The target is a nitroreductase family deazaflavin-dependent oxidoreductase from a Nitrososphaerales archaeon.

Target sequence: MLVADLRNQLEARKDRWTIRLVTVGRRSGLPRPVTVWFVYLDGKLFVRTSYKTNWGKNLIANPSVEAEVGGLRFKAEAERVDDQRLKDTLLEAYRRKYKFFDLISRFFKIRGNPLFFELKVKEIFWFPNRSETHGRKPKYP

Starting minibinder sequence: SIEELKEEIAPMLYKYMAFGEFQDYDIEEGVRAFMSQPELYEKIYAKGPPKVQKLLRLMKRLYEAMEAAQ

This is the structural model for those sequences.
Amino acid sequence: MLVADLRNQLEARKDRWTIRLVTVGRRSGLPRPVTVWFVYLDGKLFVRTSYKTNWGKNLIANPSVEAEVGGLRFKAEAERVDDQRLKDTLLEAYRRKYKFFDLISRFFKIRGNPLFFELKVKEIFWFPNRSETHGRKPKYP
Amino acid sequence: SIEELKEEIAPMLYKYMAFGEFQDYDIEEGVRAFMSQPELYEKIYAKGPPKVQKLLRLMKRLYEAMEAAQ
């Protein structure tokens, strides 16, 4: 039931354009927010970056990440995708989801060696269904 | 202003570009290359969602500002 509820919540948000991530700074240990694109594929959530971005380097050094999409907030562990067939599938999924930006971007000489992470959900921050005054836990929008 | 338009455009492109290496990235050069194809502009504008339409309008304004400064 809880897995089915999580899957339904993620599925409902699959067409959102961006996900907000808060990574742990690899040198500072401080929270480092970034808002990035994502895809949902086969019940799993993925993000794409490169080996040169700060947030990519942060996730390599510390896979703990907080995320928010469509008001759903959660803690996740970022697991690097190393399987080339999955990476090719993810590239196609990104191209389909962001097709108009993909067409425009071809004029900006962007070359990439993509670094994909699966965001494995570990803990959902409680929100929005508090039936009663059940404790005084913070709510996360 | 050219710099103000670049500051508005950059974050819209950044979300896509965060996945790759940004070697040779240049907003002005990219806008010039894209705007040299007005048929593609019109095709994407007609079918694109509001955020893409906004990006296209900003790119066109930047292009016009760069041409006026020549």
């Amino acid at each position: 039931m809880l897995v089915a509820d999580l899957r339904n919540q993620l599925e409902a948000r699959k067409d959102r354009w961006t996900i907000r991530l808060v990574t742990v700074g690899r040198r500072s240990g401080l929270p480092r927010p970034v808002t990035v694109w994502f895809v949902y594929l086969d019940g799993k959530l993925f993000v794409r970056t490169s080996y040169k971005t700060n947030w990519g380097k942060n996730l390599i050094a510390n896979p703990s990440v907080e995320a928010e999409v469509g008001g759903l907030r959660f803690k996740a562990e970022a697991e690097r995708v190393d399987d080339q067939r999955l990476k090719d599938t993810l590239l196609e999924a990104y191209r389909r989801k962001y097709k108009f930006f993909d067409l425009i971007s071809r004029f900006f000489k962007i070359r990439g060696n993509p670094l994909f992470f699966e965001l494995k959900v570990k803990e959902i921050f409680w929100f929005p269904n508090r039936s009663e005054t059940h404790g005084r836990k913070p709510k996360y929008p | 202003s050219i710099e103000e338009l670049k500051e508005e455009i950059a974050p819209m492109l950044y979300k896509y570009m965060a996945f790759g290496e940004f070697q040779d990235y240049d907003i002005e050069e990219g806008v010039r290359a894209f705007m040299s194809q007005p048929e593609l502009y019109e095709k994407i504008y007609a079918k694109g969602p509001p955020k893409v339409q906004k990006l296209l309008r900003l790119m066109k304004r930047l292009y016009e500002a760069m041409e006026a400064a020549q």

All structures here are computed, so read every effect on binding as a prediction rather than a measurement.

After F19Y, is the binder predicted to bind more or less avidly?

Result: Apparently neither, so the starting design remains the reference. Binder F19, in the loop after helix 1, rests against target R48. Tyrosine keeps that contact and also reaches target T49 and I110, but the added hydroxyl brings no evident benefit.

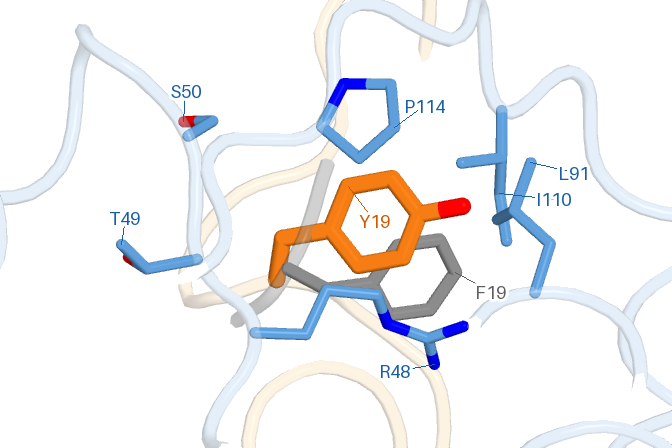
F19Y near target R48, T49 and I110, with the old side chain gray, the new one orange and target residues blue. The close-ups each come from a single predicted structure, whose polar contacts are dashed; the text follows the consensus of the predictions, so the two can differ.

What is the predicted binding consequence of L55N?

Result: Decline. The loss is large, and the substitution is dropped. Binder L55, in helix 4, only grazes target I104, yet with asparagine the binder cannot be placed reliably. So slight a contact hardly explains this; leucine may support the binder's own fold.

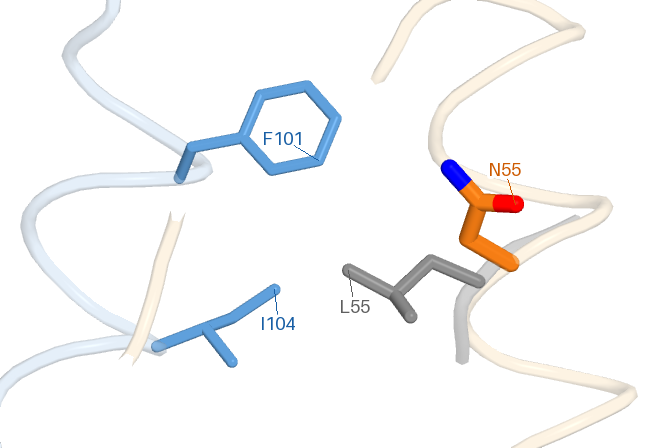
L55N laid onto the reference pose, near target F101 and I104.

Is the binder expected to bind better with G30L and K47D?

Result: No, far worse, and neither is kept. Binder G30, in helix 2, skims target F107 and F108, while K47, in helix 3, lies against target F100. The variant has no dependable pose. Leucine could crowd the first site, or aspartate could be too short and polar for the second.

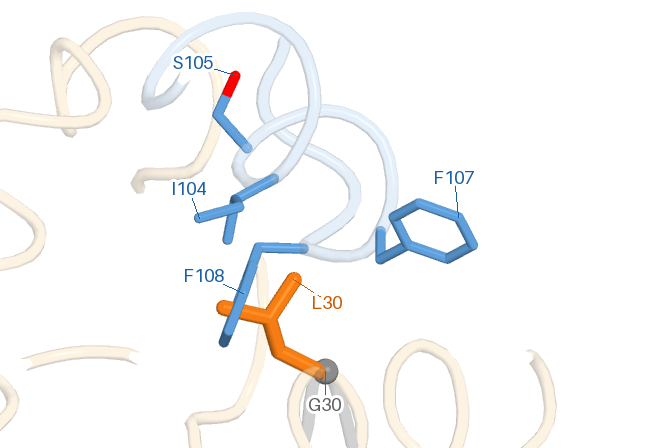
G30L laid onto the reference pose, near target F107 and F108.

Does the Q37L variant hold the target more tightly in the model?

Result: Seemingly not; its grip loosens greatly, and the reference stands. Binder Q37, in the loop after helix 2, touches target F107. Leucine looks a natural partner for that ring, but leaves the pose uncertain. This loop may prefer a polar residue.

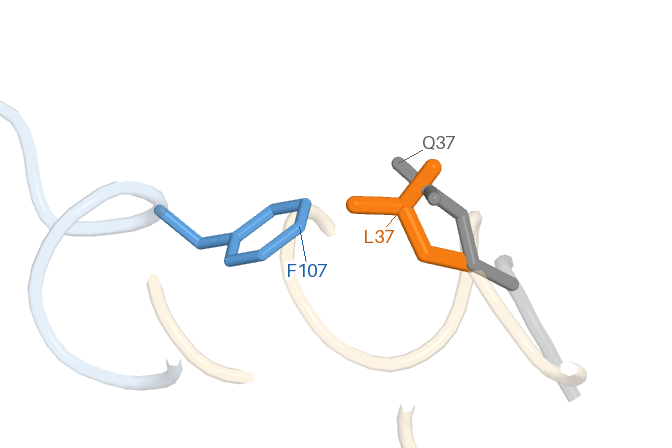
Q37L laid onto the reference pose, beside target F107.

Is the L55R variant predicted to hold on as well as the reference?

Result: No, far less well, so L55 stays. Arginine replaces the helix 4 leucine near target I104, and no reliable pose emerges. Since both a small polar side chain and a long charged one fare badly, this position probably needs hydrophobic character.

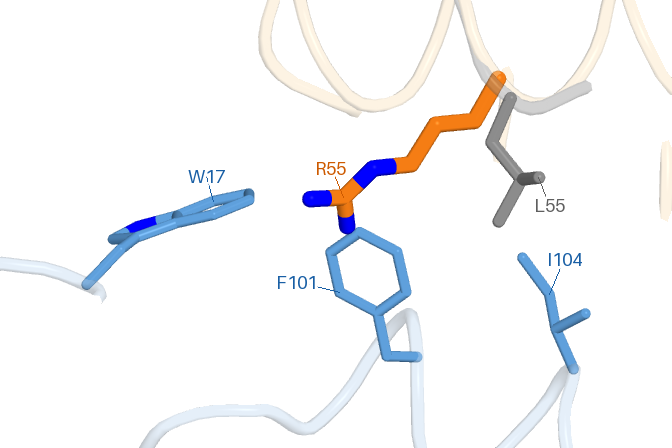
L55R laid onto the reference pose, near target W17, F101 and I104.

After Y16I, is the binder predicted to bind more or less avidly?

Result: More avidly, it seems, and this becomes the reference. Binder Y16, in helix 1, lies against target W37 and F101. With isoleucine the pose shifts, keeping the F101 contact and adding backbone hydrogen bonds to target W17 and W37. Binder M17 now meets target W37, and binder F19 meets target S105 and F108. The gain may owe more to this reseating than to isoleucine's own contacts.

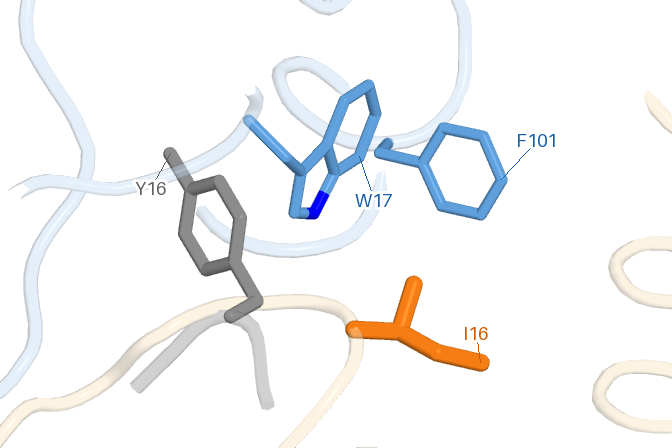
Y16I near target W17 and F101, with the old binder laid onto the new pose.

What is the predicted binding consequence of I16Y with K47R?

Result: Improvement. Both are carried forward. The restored tyrosine keeps the backbone hydrogen bonds and the contact with target F101, so these do not require isoleucine. Arginine, like lysine, lies against target F100. Binder E21 trades bonds to the backbone of target N54 and W55 for a new hydrogen bond to W55 and contact with target V36, while binder F22 reaches target T53.

This design differs from the start only by K47R, which isolates arginine's benefit over that design. Its flat, charged tip may suit the aromatic ring of target F100.

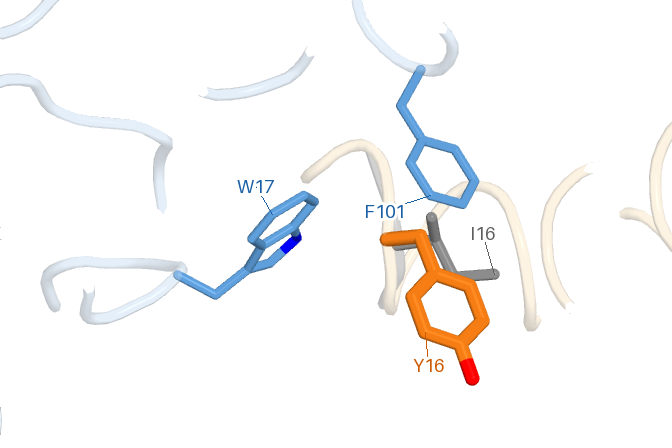
I16Y beside target W17 and F101.

Is the binder expected to bind better with Q23S?

Result: No, far worse, and Q23 stays. This binder loop residue touches target N54 and hydrogen-bonds to its backbone. Serine, probably too short, makes no lasting contact, and binder E21 and F22 lose their hold on target V36, W55 and T53.

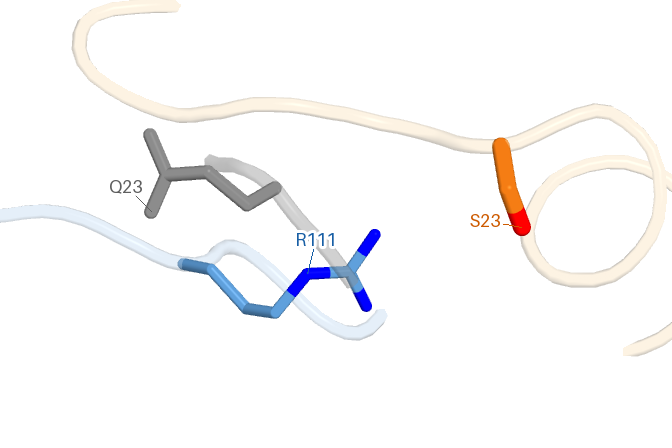
Q23S with target R111, the old binder laid onto the new pose.

Does the variant with F34N and I44T hold the target more tightly in the model?

Result: Seemingly not; its grip loosens sharply, and both are discarded. Binder F34, in helix 2, covers target I104 and F107, while I44, in helix 3, covers target F100, L103 and I104. The variant finds no trustworthy pose. Smaller, polar side chains probably leave this greasy helical surface poorly covered, though their separate effects are unknown.

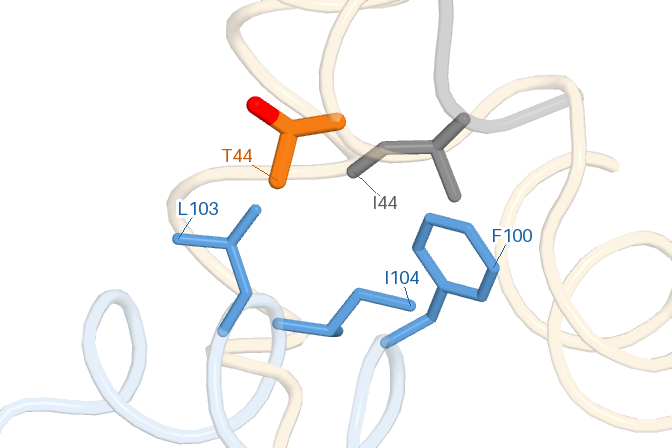
I44T laid onto the reference pose, near target F100, L103 and I104.

With M17G and Y25I, is the binder predicted to hold on as well as before?

Result: No, far less well, so the reference stands. Binder M17, in helix 1, nestles among target W37, F101, I104 and S105; glycine only brushes W37. Binder Y25, in helix 2, touches target I110, whereas isoleucine just skims target K109. The loop contacts from binder E21 to target V36 and W55 also go. Emptying methionine's pocket is a plausible cause, but is not tested alone.

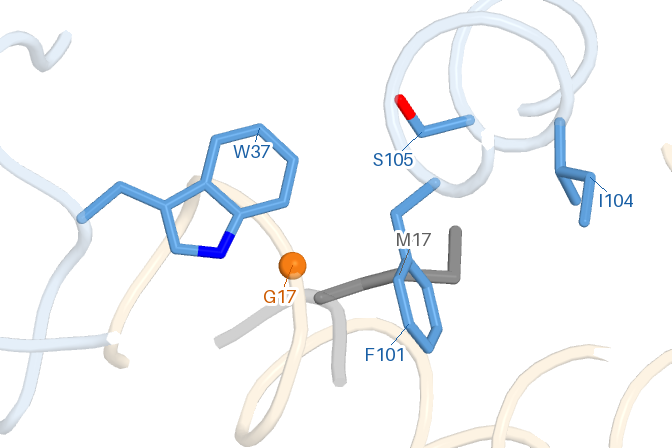
M17G among target W37, F101, I104 and S105.

After R47E and G48L, is the binder predicted to bind more or less avidly?

Result: Much less avidly, it seems, and neither is kept. Glutamate still touches target F100. In the adjoining binder loop, G48 grazes that ring, whereas leucine reaches target F101. Farther away, binder E21 and Q23 lose contacts with target V36, W55 and N54. An acid may suit the ring poorly, or the turn may need glycine's flexibility.

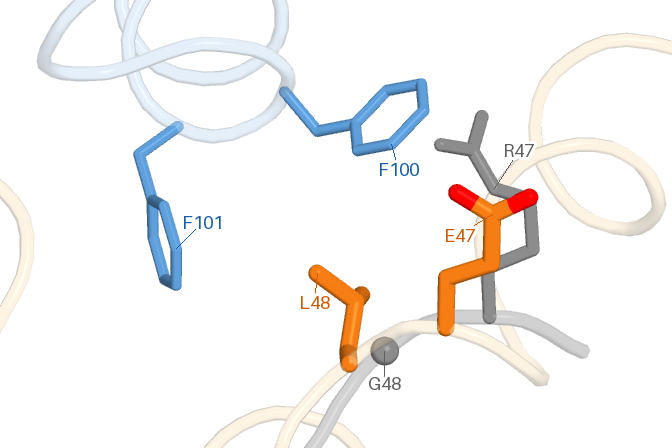
R47E and G48L near target F100 and F101, with the old binder laid onto the new pose.

What is the predicted binding consequence of Y14D, Y25E and Q37H together?

Result: Improvement. All three enter the reference. Binder position 14, in helix 1, has no stable target contact before or after. Y25E gives up target I110, while histidine preserves the contact with target F107, offering a ring that is still polar. New backbone hydrogen bonds link binder K15 to target W17, and binder M17 to target W37 and R111, although binder E21 and F22 lose some contacts. Those bonds may explain the gain, but no single substitution can be credited.

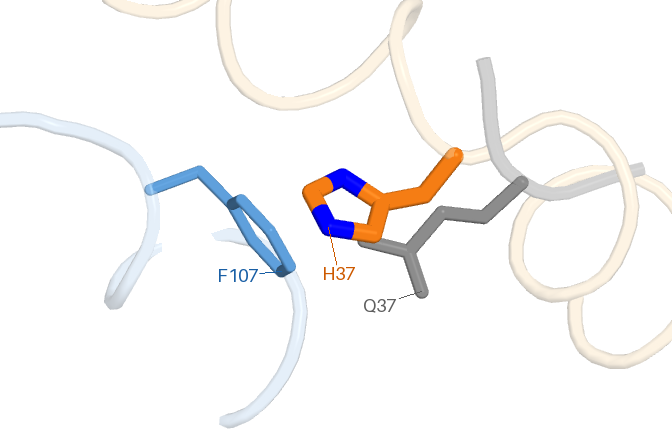
Q37H beside target F107.

Is the binder expected to bind better with L13V, Y16L and M17E?

Result: No, far worse, and these helix 1 substitutions are dropped. Valine still touches target F108. Leucine contacts target W37, F101 and S105 but lacks tyrosine's backbone hydrogen bonds. Glutamate abandons methionine's pocket for target I110, and the pose shifts, breaking the bond from binder F19 to target W55. A charge is probably unwelcome in that largely hydrophobic pocket.

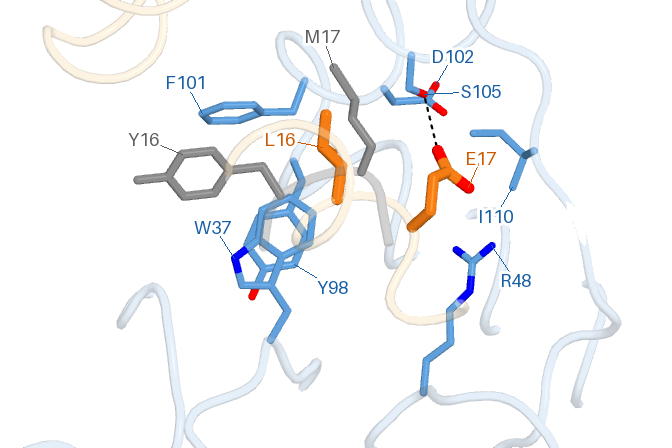
M17E and Y16L near target W37, F101, S105 and I110, with the old binder laid onto the new pose.

Does the variant with L13R, P49T and L55Q hold the target more tightly in the model?

Result: Seemingly not; its grip is much looser, and the reference stands. Binder L13 meets target F108, loop residue P49 meets target F100, and L55 brushes target F101. Making all three polar leaves no convincing pose. This fits the earlier results at position 55, although any of the three could contribute.

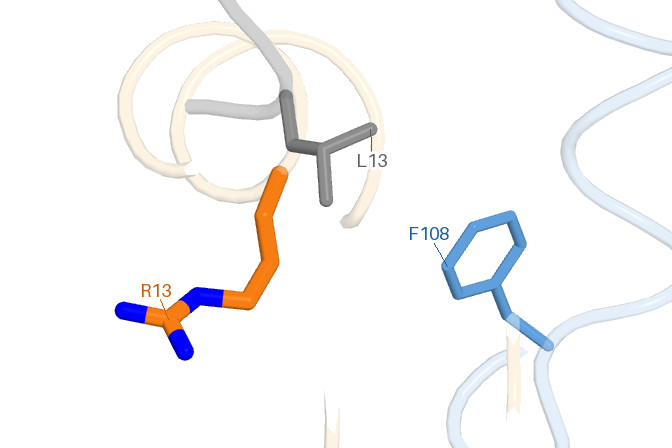
L13R laid onto the reference pose, beside target F108.

With Y16K and F19I, is the binder predicted to hold on as well as before?

Result: No, far less well, and both are set aside. Lysine touches target W37 but loses F101 and the backbone hydrogen bonds. Binder F19 lies among target S105, F108, I110 and R111, with a backbone hydrogen bond to target W55; isoleucine keeps only I110 and meets target R48. The pose shifts, suggesting that one or both rings help seat this stretch.

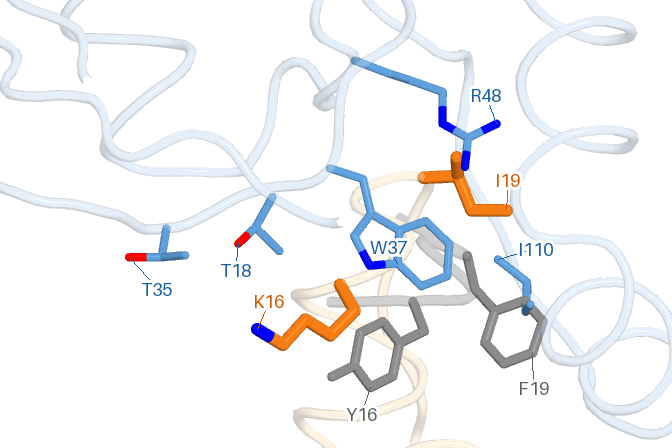
F19I and Y16K near target W37, R48 and I110, with the old binder laid onto the new pose.

After M17E, I27P and R47K, is the binder predicted to bind more or less avidly?

Result: Much less avidly, it seems, so none is kept. Glutamate again leaves the pocket, this time for target R48 and T49. The pose shifts, and binder K15 and Y16 lose their backbone hydrogen bonds to the target. Proline grazes target F108 as I27 does, but may distort binder helix 2. Lysine still touches target F100, though it undoes an earlier gain. All three are plausible contributors.

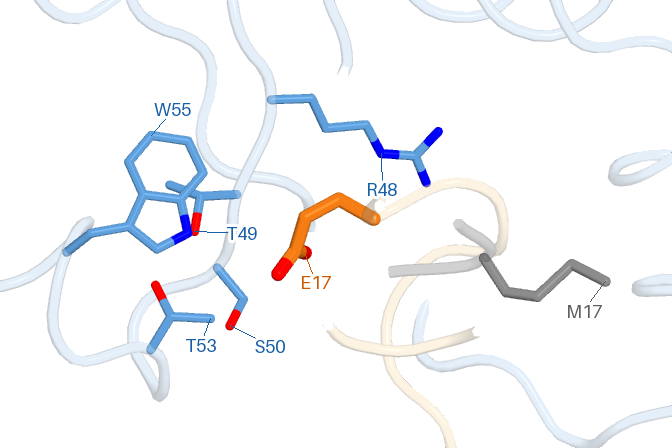
M17E near target R48 and T49, with the old binder laid onto the new pose.

What is the predicted binding consequence of E21M?

Result: Decline. The loss is large, and E21 stays. This binder loop residue touches target T53 and N54 and hydrogen-bonds to the N54 backbone. Methionine moves to target I110, R111 and G112, and the shifted pose loses backbone bonds to target W17 and W37. Glutamate's polar tether probably helps keep the loop in place.

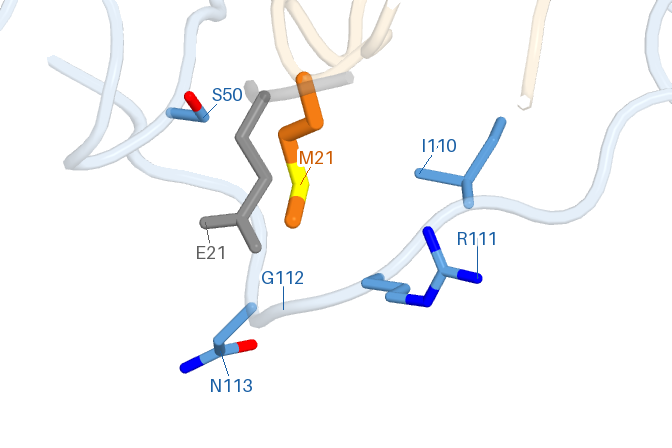
E21M near target I110, R111 and G112, with the old binder laid onto the new pose.

Is the binder expected to bind better with L13M, F19Q and I44V?

Result: No, far worse, and the reference stands. The variant cannot be placed with confidence. Methionine changes the shape facing target F108, glutamine removes the ring beside target F108 and I110, and valine shortens the side chain facing target F100, L103 and I104. Losing the ring is the most drastic change chemically, but its effect is not isolated.

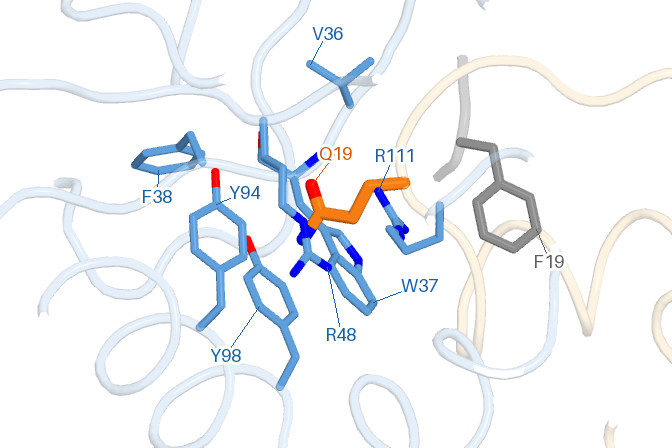
F19Q laid onto the reference pose, near target V36, W37, R48 and R111.

The best design comes from round 12 and carries Y14D, Y25E, Q37H and K47R. It is predicted to bind far better than the start, with a confidently modelled interface.

Final sequence: SIEELKEEIAPMLDKYMAFGEFQDEDIEEGVRAFMSHPELYEKIYARGPPKVQKLLRLMKRLYEAMEAAQ

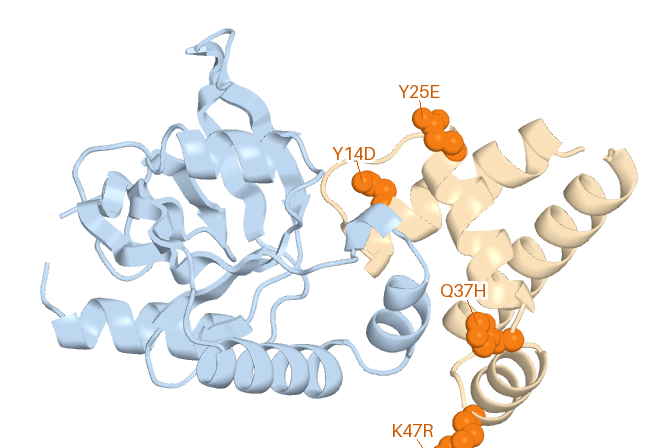
The final complex, with the target pale blue, the binder pale orange and the side chains that differ from the start as orange spheres.

The predictions favor a binder that covers target F100, F101, L103, I104, F107 and F108 with hydrophobic side chains, here L13, F34, L40, I44, P49, V52, L56 and M59. Arginine at binder position 47 is preferred to lysine beside target F100, and histidine or glutamine at 37 appears to suit target F107.

They also favor backbone hydrogen bonds from binder positions 15 to 19 to target W17, W37, W55 and R111. That stretch does best with tyrosine or isoleucine at 16, methionine in the pocket at 17 and an aromatic ring at 19, followed by polar E21 and Q23 to reach toward target N54.

Avoid polar replacements for binder L55, leucine at 37, methionine at 21 and serine at 23, each of which alone causes a large predicted loss. Evidence from combined substitutions also argues against glycine or glutamate at 17, acids at 47, bulk in place of G30 or G48, and polar residues on the hydrophobic face.